# Reading a Nanobody Interface on Spermidine Synthase

## The starting design and how it sits

The target is spermidine synthase from Enterobacteriaceae, an enzyme that makes the polyamine spermidine; the chain used may be only one domain of it. The binder is a nanobody. All structures here are computed, and every reported effect on binding comes from a calculation, not an experiment.

Target sequence: MSNGWDVVMSNTPMEIRTCQDFIERATGRVLINGLGLGMVLHAILQKDDVTHVTVIEKEQDVINLVAASFATDLRVEIINADAMEYCPPAGVTYNACWHDIWTDFATANLAQMDKLESKYRDICDWQGSWGREECEQKLIEFQNLEAD

Starting binder sequence: DVQLVESGGGLVQPGGSLRLSCAASGRTISDIAVGWFRQAPGKEREFVVAIGIGGSTYDAVSLEGRFTISRDNAKNTVYLQINSLRPEDTAVYYCASGLLVLGLGGPGTEYWYYWGQGTLVTVSS

Predicted starting complex, target first:
Amino acid sequence: MSNGWDVVMSNTPMEIRTCQDFIERATGRVLINGLGLGMVLHAILQKDDVTHVTVIEKEQDVINLVAASFATDLRVEIINADAMEYCPPAGVTYNACWHDIWTDFATANLAQMDKLESKYRDICDWQGSWGREECEQKLIEFQNLEAD
Amino acid sequence: DVQLVESGGGLVQPGGSLRLSCAASGRTISDIAVGWFRQAPGKEREFVVAIGIGGSTYDAVSLEGRFTISRDNAKNTVYLQINSLRPEDTAVYYCASGLLVLGLGGPGTEYWYYWGQGTLVTVSS
Repeated sequence: MSNGWDVVMSNTPMEIRTCQDFIERATGRVLINGLGLGMVLHAILQKDDVTHVTVIEKEQDVINLVAASFATDLRVEIINADAMEYCPPAGVTYNACWHDIWTDFATANLAQMDKLESKYRDICDWQGSWGREECEQKLIEFQNLEAD
Repeated sequence: DVQLVESGGGLVQPGGSLRLSCAASGRTISDIAVGWFRQAPGKEREFVVAIGIGGSTYDAVSLEGRFTISRDNAKNTVYLQINSLRPEDTAVYYCASGLLVLGLGGPGTEYWYYWGQGTLVTVSS
């Protein structure tokens, strides 16, 4: 966690803005794919205009470590599921969706980001994926190396 | 910051049906997770059914679908419909709210901080 998080949060202004963009945009009903250490969840829960937060987290161990910190906030529910497989309830829409199931900037992550964003495109007002710009930059760099 | 009051318990015969009510105040019932739990004599409190903040319902597989949760937003009330009652359904039934965590081996009570007083259901043999 600290290695990936420190790189995202400490070393590039674009990585910092990506998380801050979601935190700024979060209002009303929110869906988060990925619980991590709960820092993003904690940040948006400081906002009174966030009314409902559903978190999808695949790893039971992460839930066991983190969920108790949120147990008295009635706005939150946590679903132990694979974000790639989870289907939101019929008729539910979100003001914001945040996709953060990755711990690195592998270019293969882009396909997963596209799949998640396609799933939520018509049921959320705004969405973003952690690390998309970094993964895109790595893809460009890879393509340049292959062209030489 | 939510109060929950159960009602509707009583004596019923095996095979019968019963509807329990959980009236909420302090919060709008559609904005929170609500669960039903029960505690039979000499046993630990166990999960029965819940409705999440997204409106999806979740029930304990061992109860074979005999327990249905619903809500009436106009009355700020959640219901538990119990069908095909059996003597082993005798228990105090509790309404609760808290953090719903799905996909664990059944939600334990540690994430449910707001509880009603309970209502007794007795199924006579």

Residues are numbered sequentially along each chain, not by an antibody scheme.

In the starting model, three binder loops met the target. In CDR3, Leu99 packed among the target's Ala67, Ala71, Val76, Glu77 and Ile78, while Leu100 and Leu102 paired backbone to backbone with a target strand at Ile78 and Asn80. Tyr111 lay on the target's Ala67 and Ala68. In CDR2, Ile53 sat against His52, Val53, Val76 and Glu77, its backbone hydrogen-bonded to Arg29 and Glu77. In CDR1, Asp31 hydrogen-bonded to His52, and Ile32 lay against Leu74.

## The CDR2 tip and the CDR3 loop

The first variant was G54D + L100F. Gly54, in CDR2, made only light contact with the target's Arg29, Glu77, Pro89 and Val92; Leu100 paired with Ile78 through its backbone. The model expected binding to fall, so the starting design remained the parent. Phe100 kept the backbone pairing, but Asp54, though it rested on Pro89, came close to Glu77. Two negative charges near each other probably contributed to the loss.

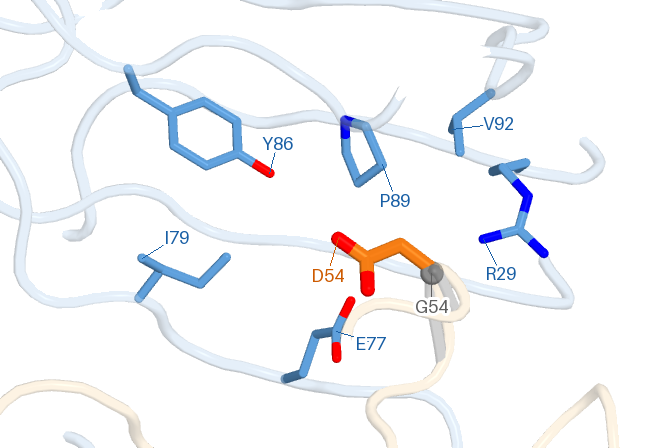
G54D, with the old side chain in gray, the new one in orange and target residues in blue, including Arg29, Glu77 and Pro89. Throughout, dashed lines are the polar contacts of just the one model drawn; the discussion ignores those that don't recur across predictions.

The next variant, L104A + Y113F, stayed within CDR3. Leu104 grazed the target's Gln60 and Asn80, and Tyr113 packed against Thr72. The binder was predicted to bind the target as before, and the parent was kept. Ala104 grazed the same two residues, while Phe113 touched Thr72 and Ala71. Phe is Tyr without its hydroxyl, so that group was probably not essential here.

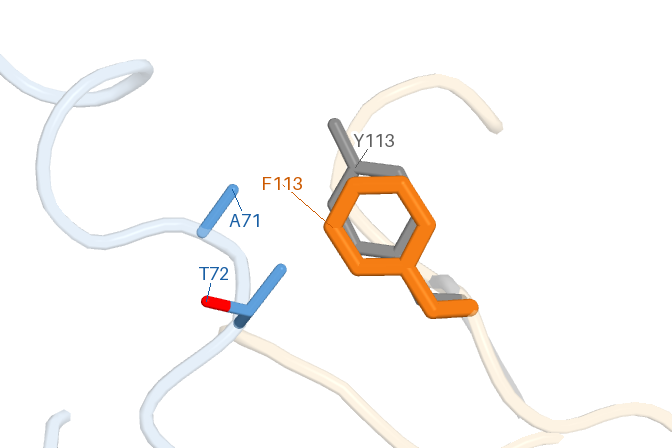
Y113F beside the target's Ala71 and Thr72.

I53V + Y114F paired a CDR2 mutation with one in CDR3. Ile53 held the strand and His52 contacts described above, and Tyr114 packed on the target's Leu74. The verdict was strongly destabilizing for predicted binding, and the parent was retained. The model no longer placed the binder dependably, so there were no new contacts to interpret. Val is slightly smaller than Ile and may fill the site less well, but the pair leaves the blame unassigned.

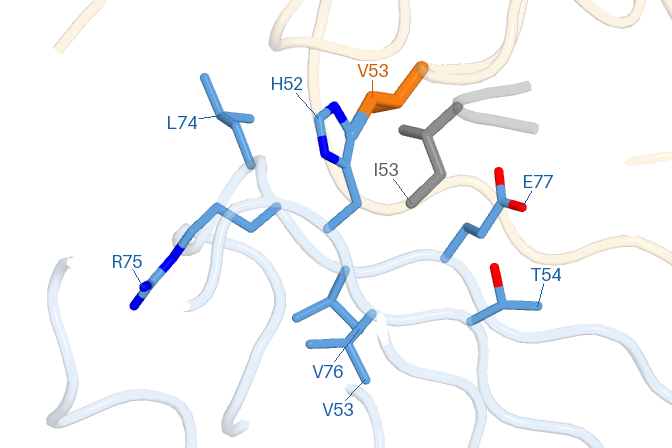
I53V near the target's His52, Val53, Val76 and Glu77.

## Residue 56 and the far end of CDR3

S56A + Y113I came next. Ser56, in CDR2, only brushed the target's Pro89, and Tyr113 packed on Thr72. If tested, this variant should come out ahead of the parent, according to the prediction, and it became the new parent. Ala56 now packed on Pro89, and Ile113 still met Thr72. A nonpolar side chain plausibly suits proline better than a hydroxyl does, though the gain belongs to the pair.

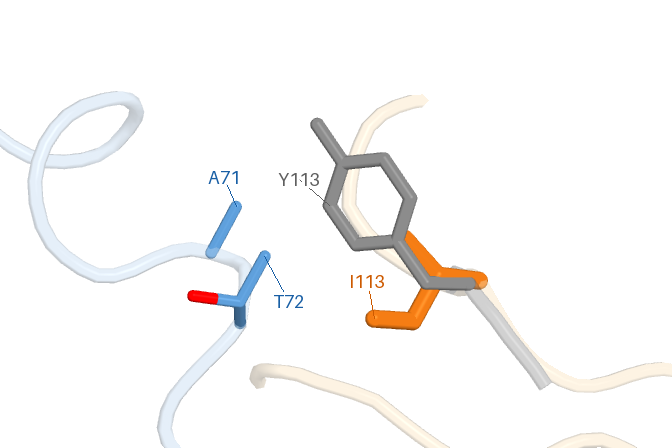
Y113I beside the target's Ala71 and Thr72.

I53V + L104I was then built on that parent. Ile53 still made its full set of contacts, whereas Leu104 had no lasting contact with the target. The pair was a large loss for predicted binding and was not carried forward. Again the model offered no trustworthy placement. Because Leu104 contributed so little, the smaller Val53 is the likelier culprit, though not a proven one.

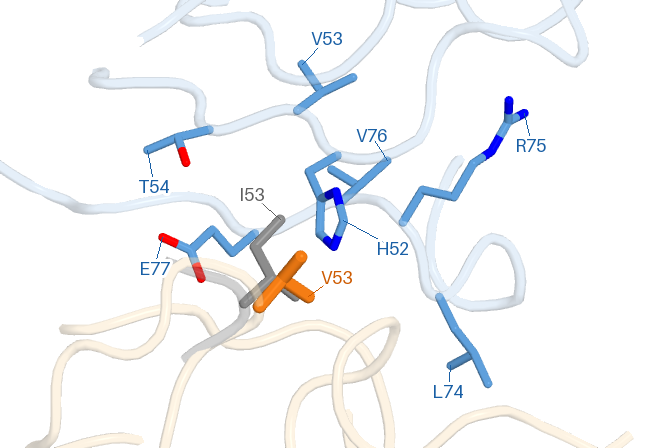
I53V in its second pairing, with the target's His52, Val53, Val76 and Glu77.

Y111H + Y114F altered two CDR3 tyrosines, one packed on the target's Ala67 and Ala68, the other on Leu74. Predicted affinity stood below that of the parent, which was kept. Both new residues retained those contacts, but Ile53, some way off, lost its packing on the target's Val53 and Val76. That weaker nonpolar contact may explain the drop; neither mutation can be singled out.

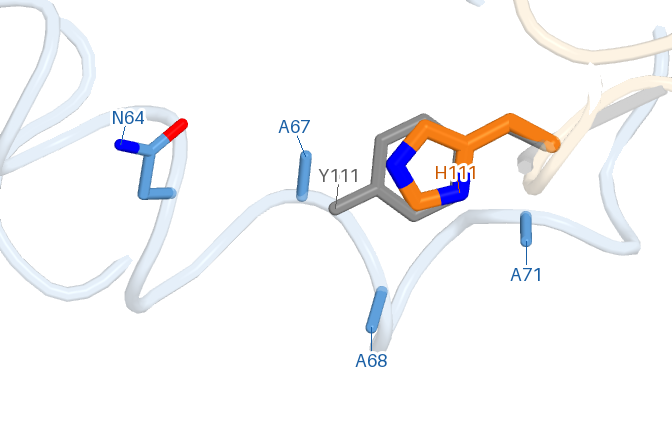
Y111H over the target's Ala67 and Ala68.

A56S + Y111W restored the original serine at 56, where Ala packed on Pro89, and enlarged Tyr111, which lay on Ala67 and Ala68. The model expected binding to fall, and the parent stood. Ser56 merely skimmed Pro89, while Trp111 touched Ile63 and Ala67 but no longer Ala68. Trp's greater bulk may fit this patch poorly, although the serine could equally have contributed.

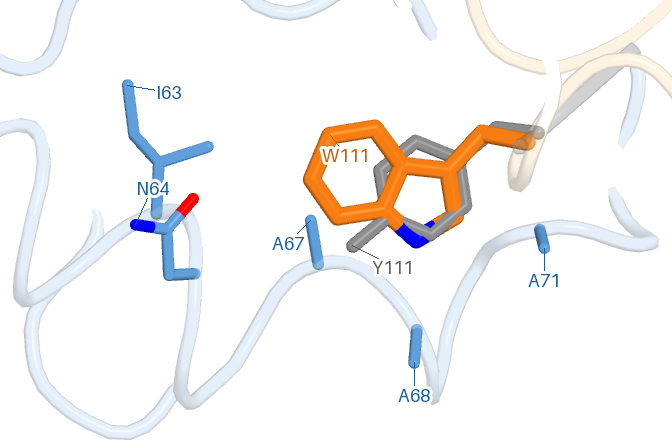
Y111W near the target's Ile63, Ala67 and Ala68.

## The outer contacts, CDR1 and Leu99

S30R + G103V changed two lightly engaged positions: Ser30 in CDR1 grazed the target's His52, and Gly103 in CDR3 grazed Gln60 and Asn80. The variant was predicted to bind about as well as the parent, which was not replaced. Arg30 still only grazed His52, while Val103 packed on Gln60. These contacts probably lie too far out to matter much.

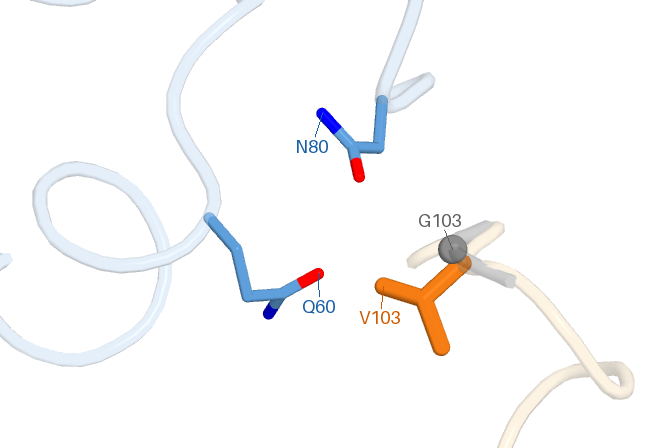
G103V beside the target's Gln60 and Asn80.

I32Y + L99Y struck more central residues. Ile32 packed on the target's Leu74, and Leu99 on Ala67, Ala71, Val76, Glu77 and Ile78. The verdict was strongly destabilizing for predicted binding, and the parent was unchanged. No reliable pose emerged. Tyr is larger and more polar than either residue it replaced, which probably suits closely packed, mostly nonpolar surroundings badly.

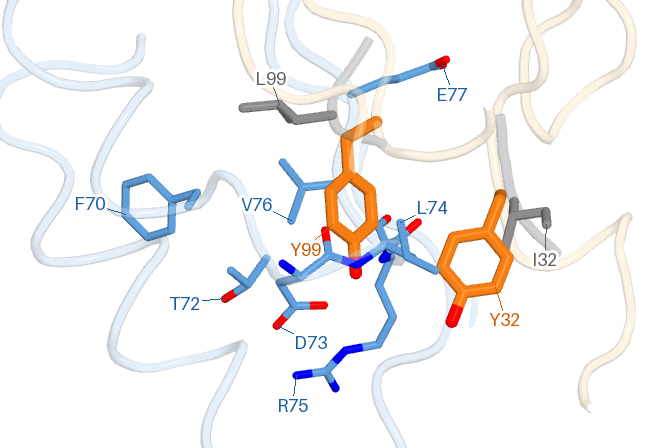
I32Y and L99Y laid onto the earlier design's pose, near the target's Leu74, Val76 and Glu77.

## The CDR2 tip revisited

G54N + Y114R returned to Gly54, with its light touches on Arg29, Glu77, Pro89 and Val92, and to Tyr114, packed on Leu74. If tested, it should come out ahead of the parent, the model predicted, and it became the new parent. Asn54 hydrogen-bonded to the target's Arg29, Thr54 and Glu77, whereas Arg114 held no lasting contact. Asn is polar but uncharged, so it could plausibly bond near Glu77 without the repulsion expected of Asp. The separate effect of Arg114 is unknown.

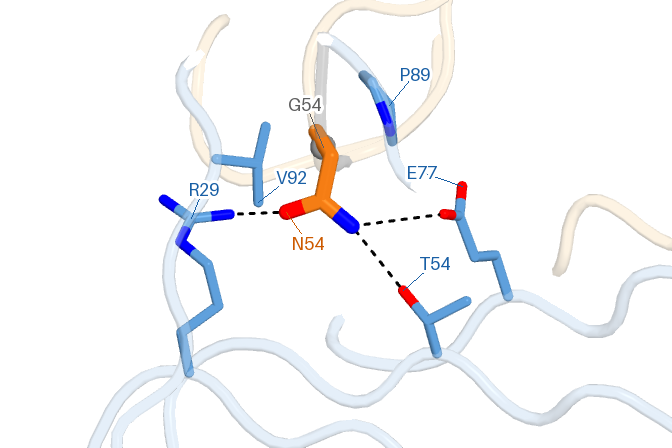
G54N among the target's Arg29, Thr54 and Glu77.

I53V + Y111R followed. Ile53 packed on the target's His52, Val53 and Glu77, with a backbone hydrogen bond to Glu77; Tyr111 covered Ala67, Ala68 and Ala71. The pair was a large loss for predicted binding, and the parent remained. The pose could not be trusted. Placing a charged Arg over three alanines is a plausible cause, alongside the smaller Val53.

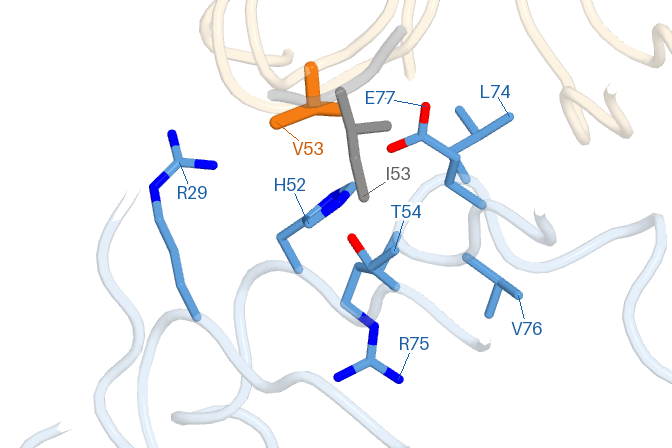
I53V in its third pairing, near the target's His52, Val76 and Glu77.

## The CDR3 strand pairing

L100N + L102Q targeted the residues paired with the strand. Leu100 bonded backbone to backbone with Ile78; Leu102 did so with Ile78 and Asn80, and also packed on Ile79. Predicted affinity stood far below that of the parent, which was kept. The model lost its confident placement. Both mutations exchanged a nonpolar side chain for a polar one, a likely but unproven cause.

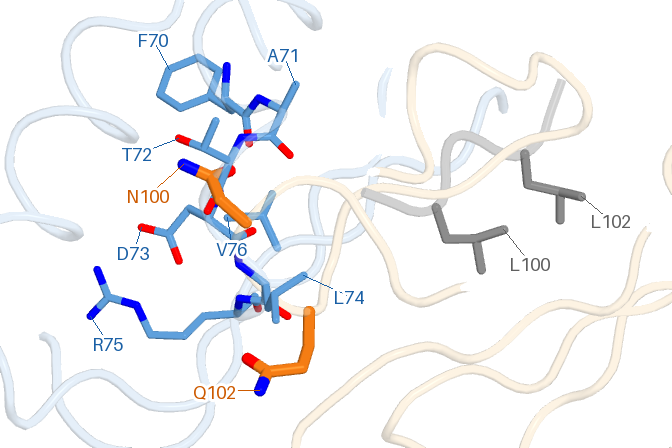
L100N and L102Q laid onto the earlier design's pose, near the target's Ala71, Leu74 and Val76.

L102A + I113G shortened two side chains: Leu102, with the contacts just described, and Ile113, which packed on Thr72 and Leu74. The model expected binding to rise, and the variant became the new parent. Ala102 kept both backbone pairings but lost the packing on Ile79, and Gly113 made no steady contact. Fewer contacts do not explain a gain.

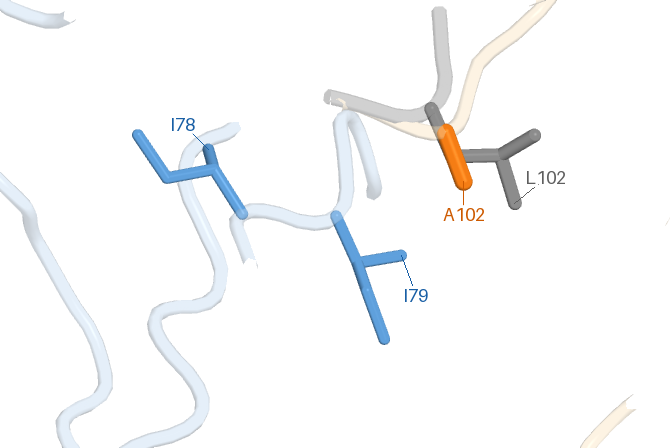
L102A beside the target's Ile78 and Ile79.

I32N + L100N combined a CDR1 residue packed on Leu74 with the CDR3 residue paired to Ile78. The binder was predicted to bind the target much less readily, and the parent was retained. No dependable pose was found. Asn32 would give up a nonpolar side chain facing Leu74, a plausible cost, but Asn100 may have done equal harm.

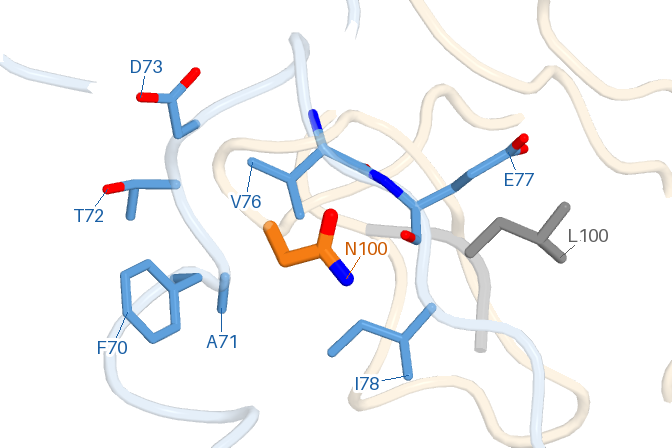
L100N laid onto the earlier design's pose, near the target's Ala71, Val76 and Ile78.

L99A + L100N changed the neighbors Leu99, packed in its five-residue site, and Leu100, paired with Ile78. The verdict was strongly destabilizing for predicted binding, and the parent was kept. Once more the pose was unreliable. Ala99 is much smaller than Leu and would probably leave that site underfilled, though the two effects cannot be separated.

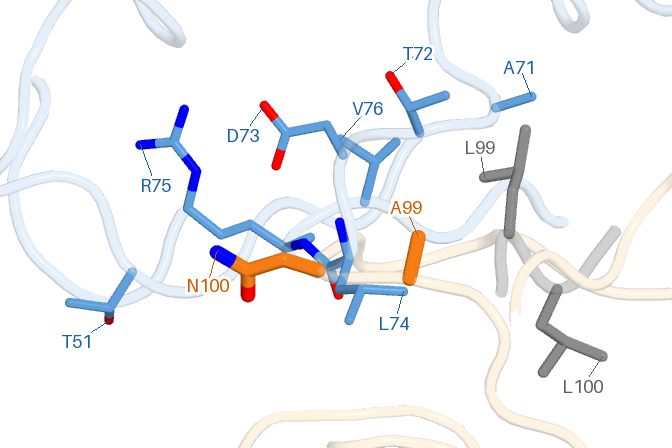
L99A and L100N laid onto the earlier design's pose, near the target's Ala71, Leu74 and Val76.

## The finished design and what this target wants

The overall best was the parent carrying G54N + S56A + L102A + Y113G + Y114R, predicted to bind far better than the starting design.

Final binder sequence: DVQLVESGGGLVQPGGSLRLSCAASGRTISDIAVGWFRQAPGKEREFVVAIGINGATYDAVSLEGRFTISRDNAKNTVYLQINSLRPEDTAVYYCASGLLVAGLGGPGTEYWGRWGQGTLVTVSS

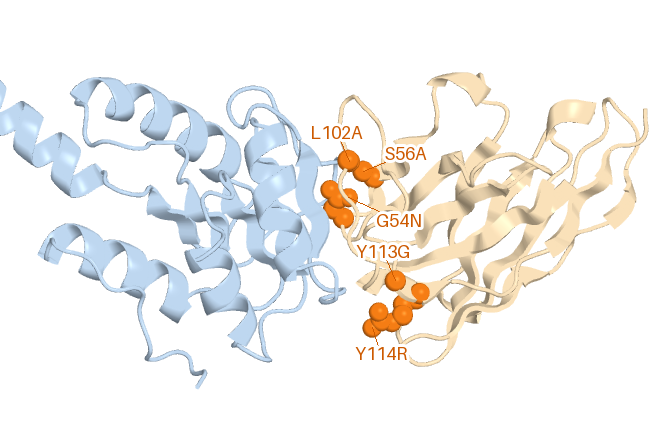
The whole final complex, with the target in pale blue, the binder in pale orange and the changed side chains as orange spheres.

The predictions favor keeping a nonpolar core. Leu99 should stay: both Tyr and Ala appeared in failed pairs. Ile53 deserves the same caution, since Val failed with three different partners, though it was never tried alone. Ile32 is best left nonpolar against the target's Leu74, and Tyr111 best left as it is over the alanines, as His, Trp and Arg all came in losing pairs.

Along the strand, backbone pairing matters at 100 and 102. Asn at 100 accompanied three large losses, while Phe kept the pairing in a pair that lost less. At 102, small, nonpolar Ala was accepted and polar Gln was not, each in company.

At the CDR2 tip, an uncharged polar side chain such as Asn54 looks suitable, and a negative charge near Glu77 is best avoided. Ala56 suits Pro89, with some doubt. Positions 104, 113 and 114 seem more forgiving, so they are reasonable places to explore once the core is secure.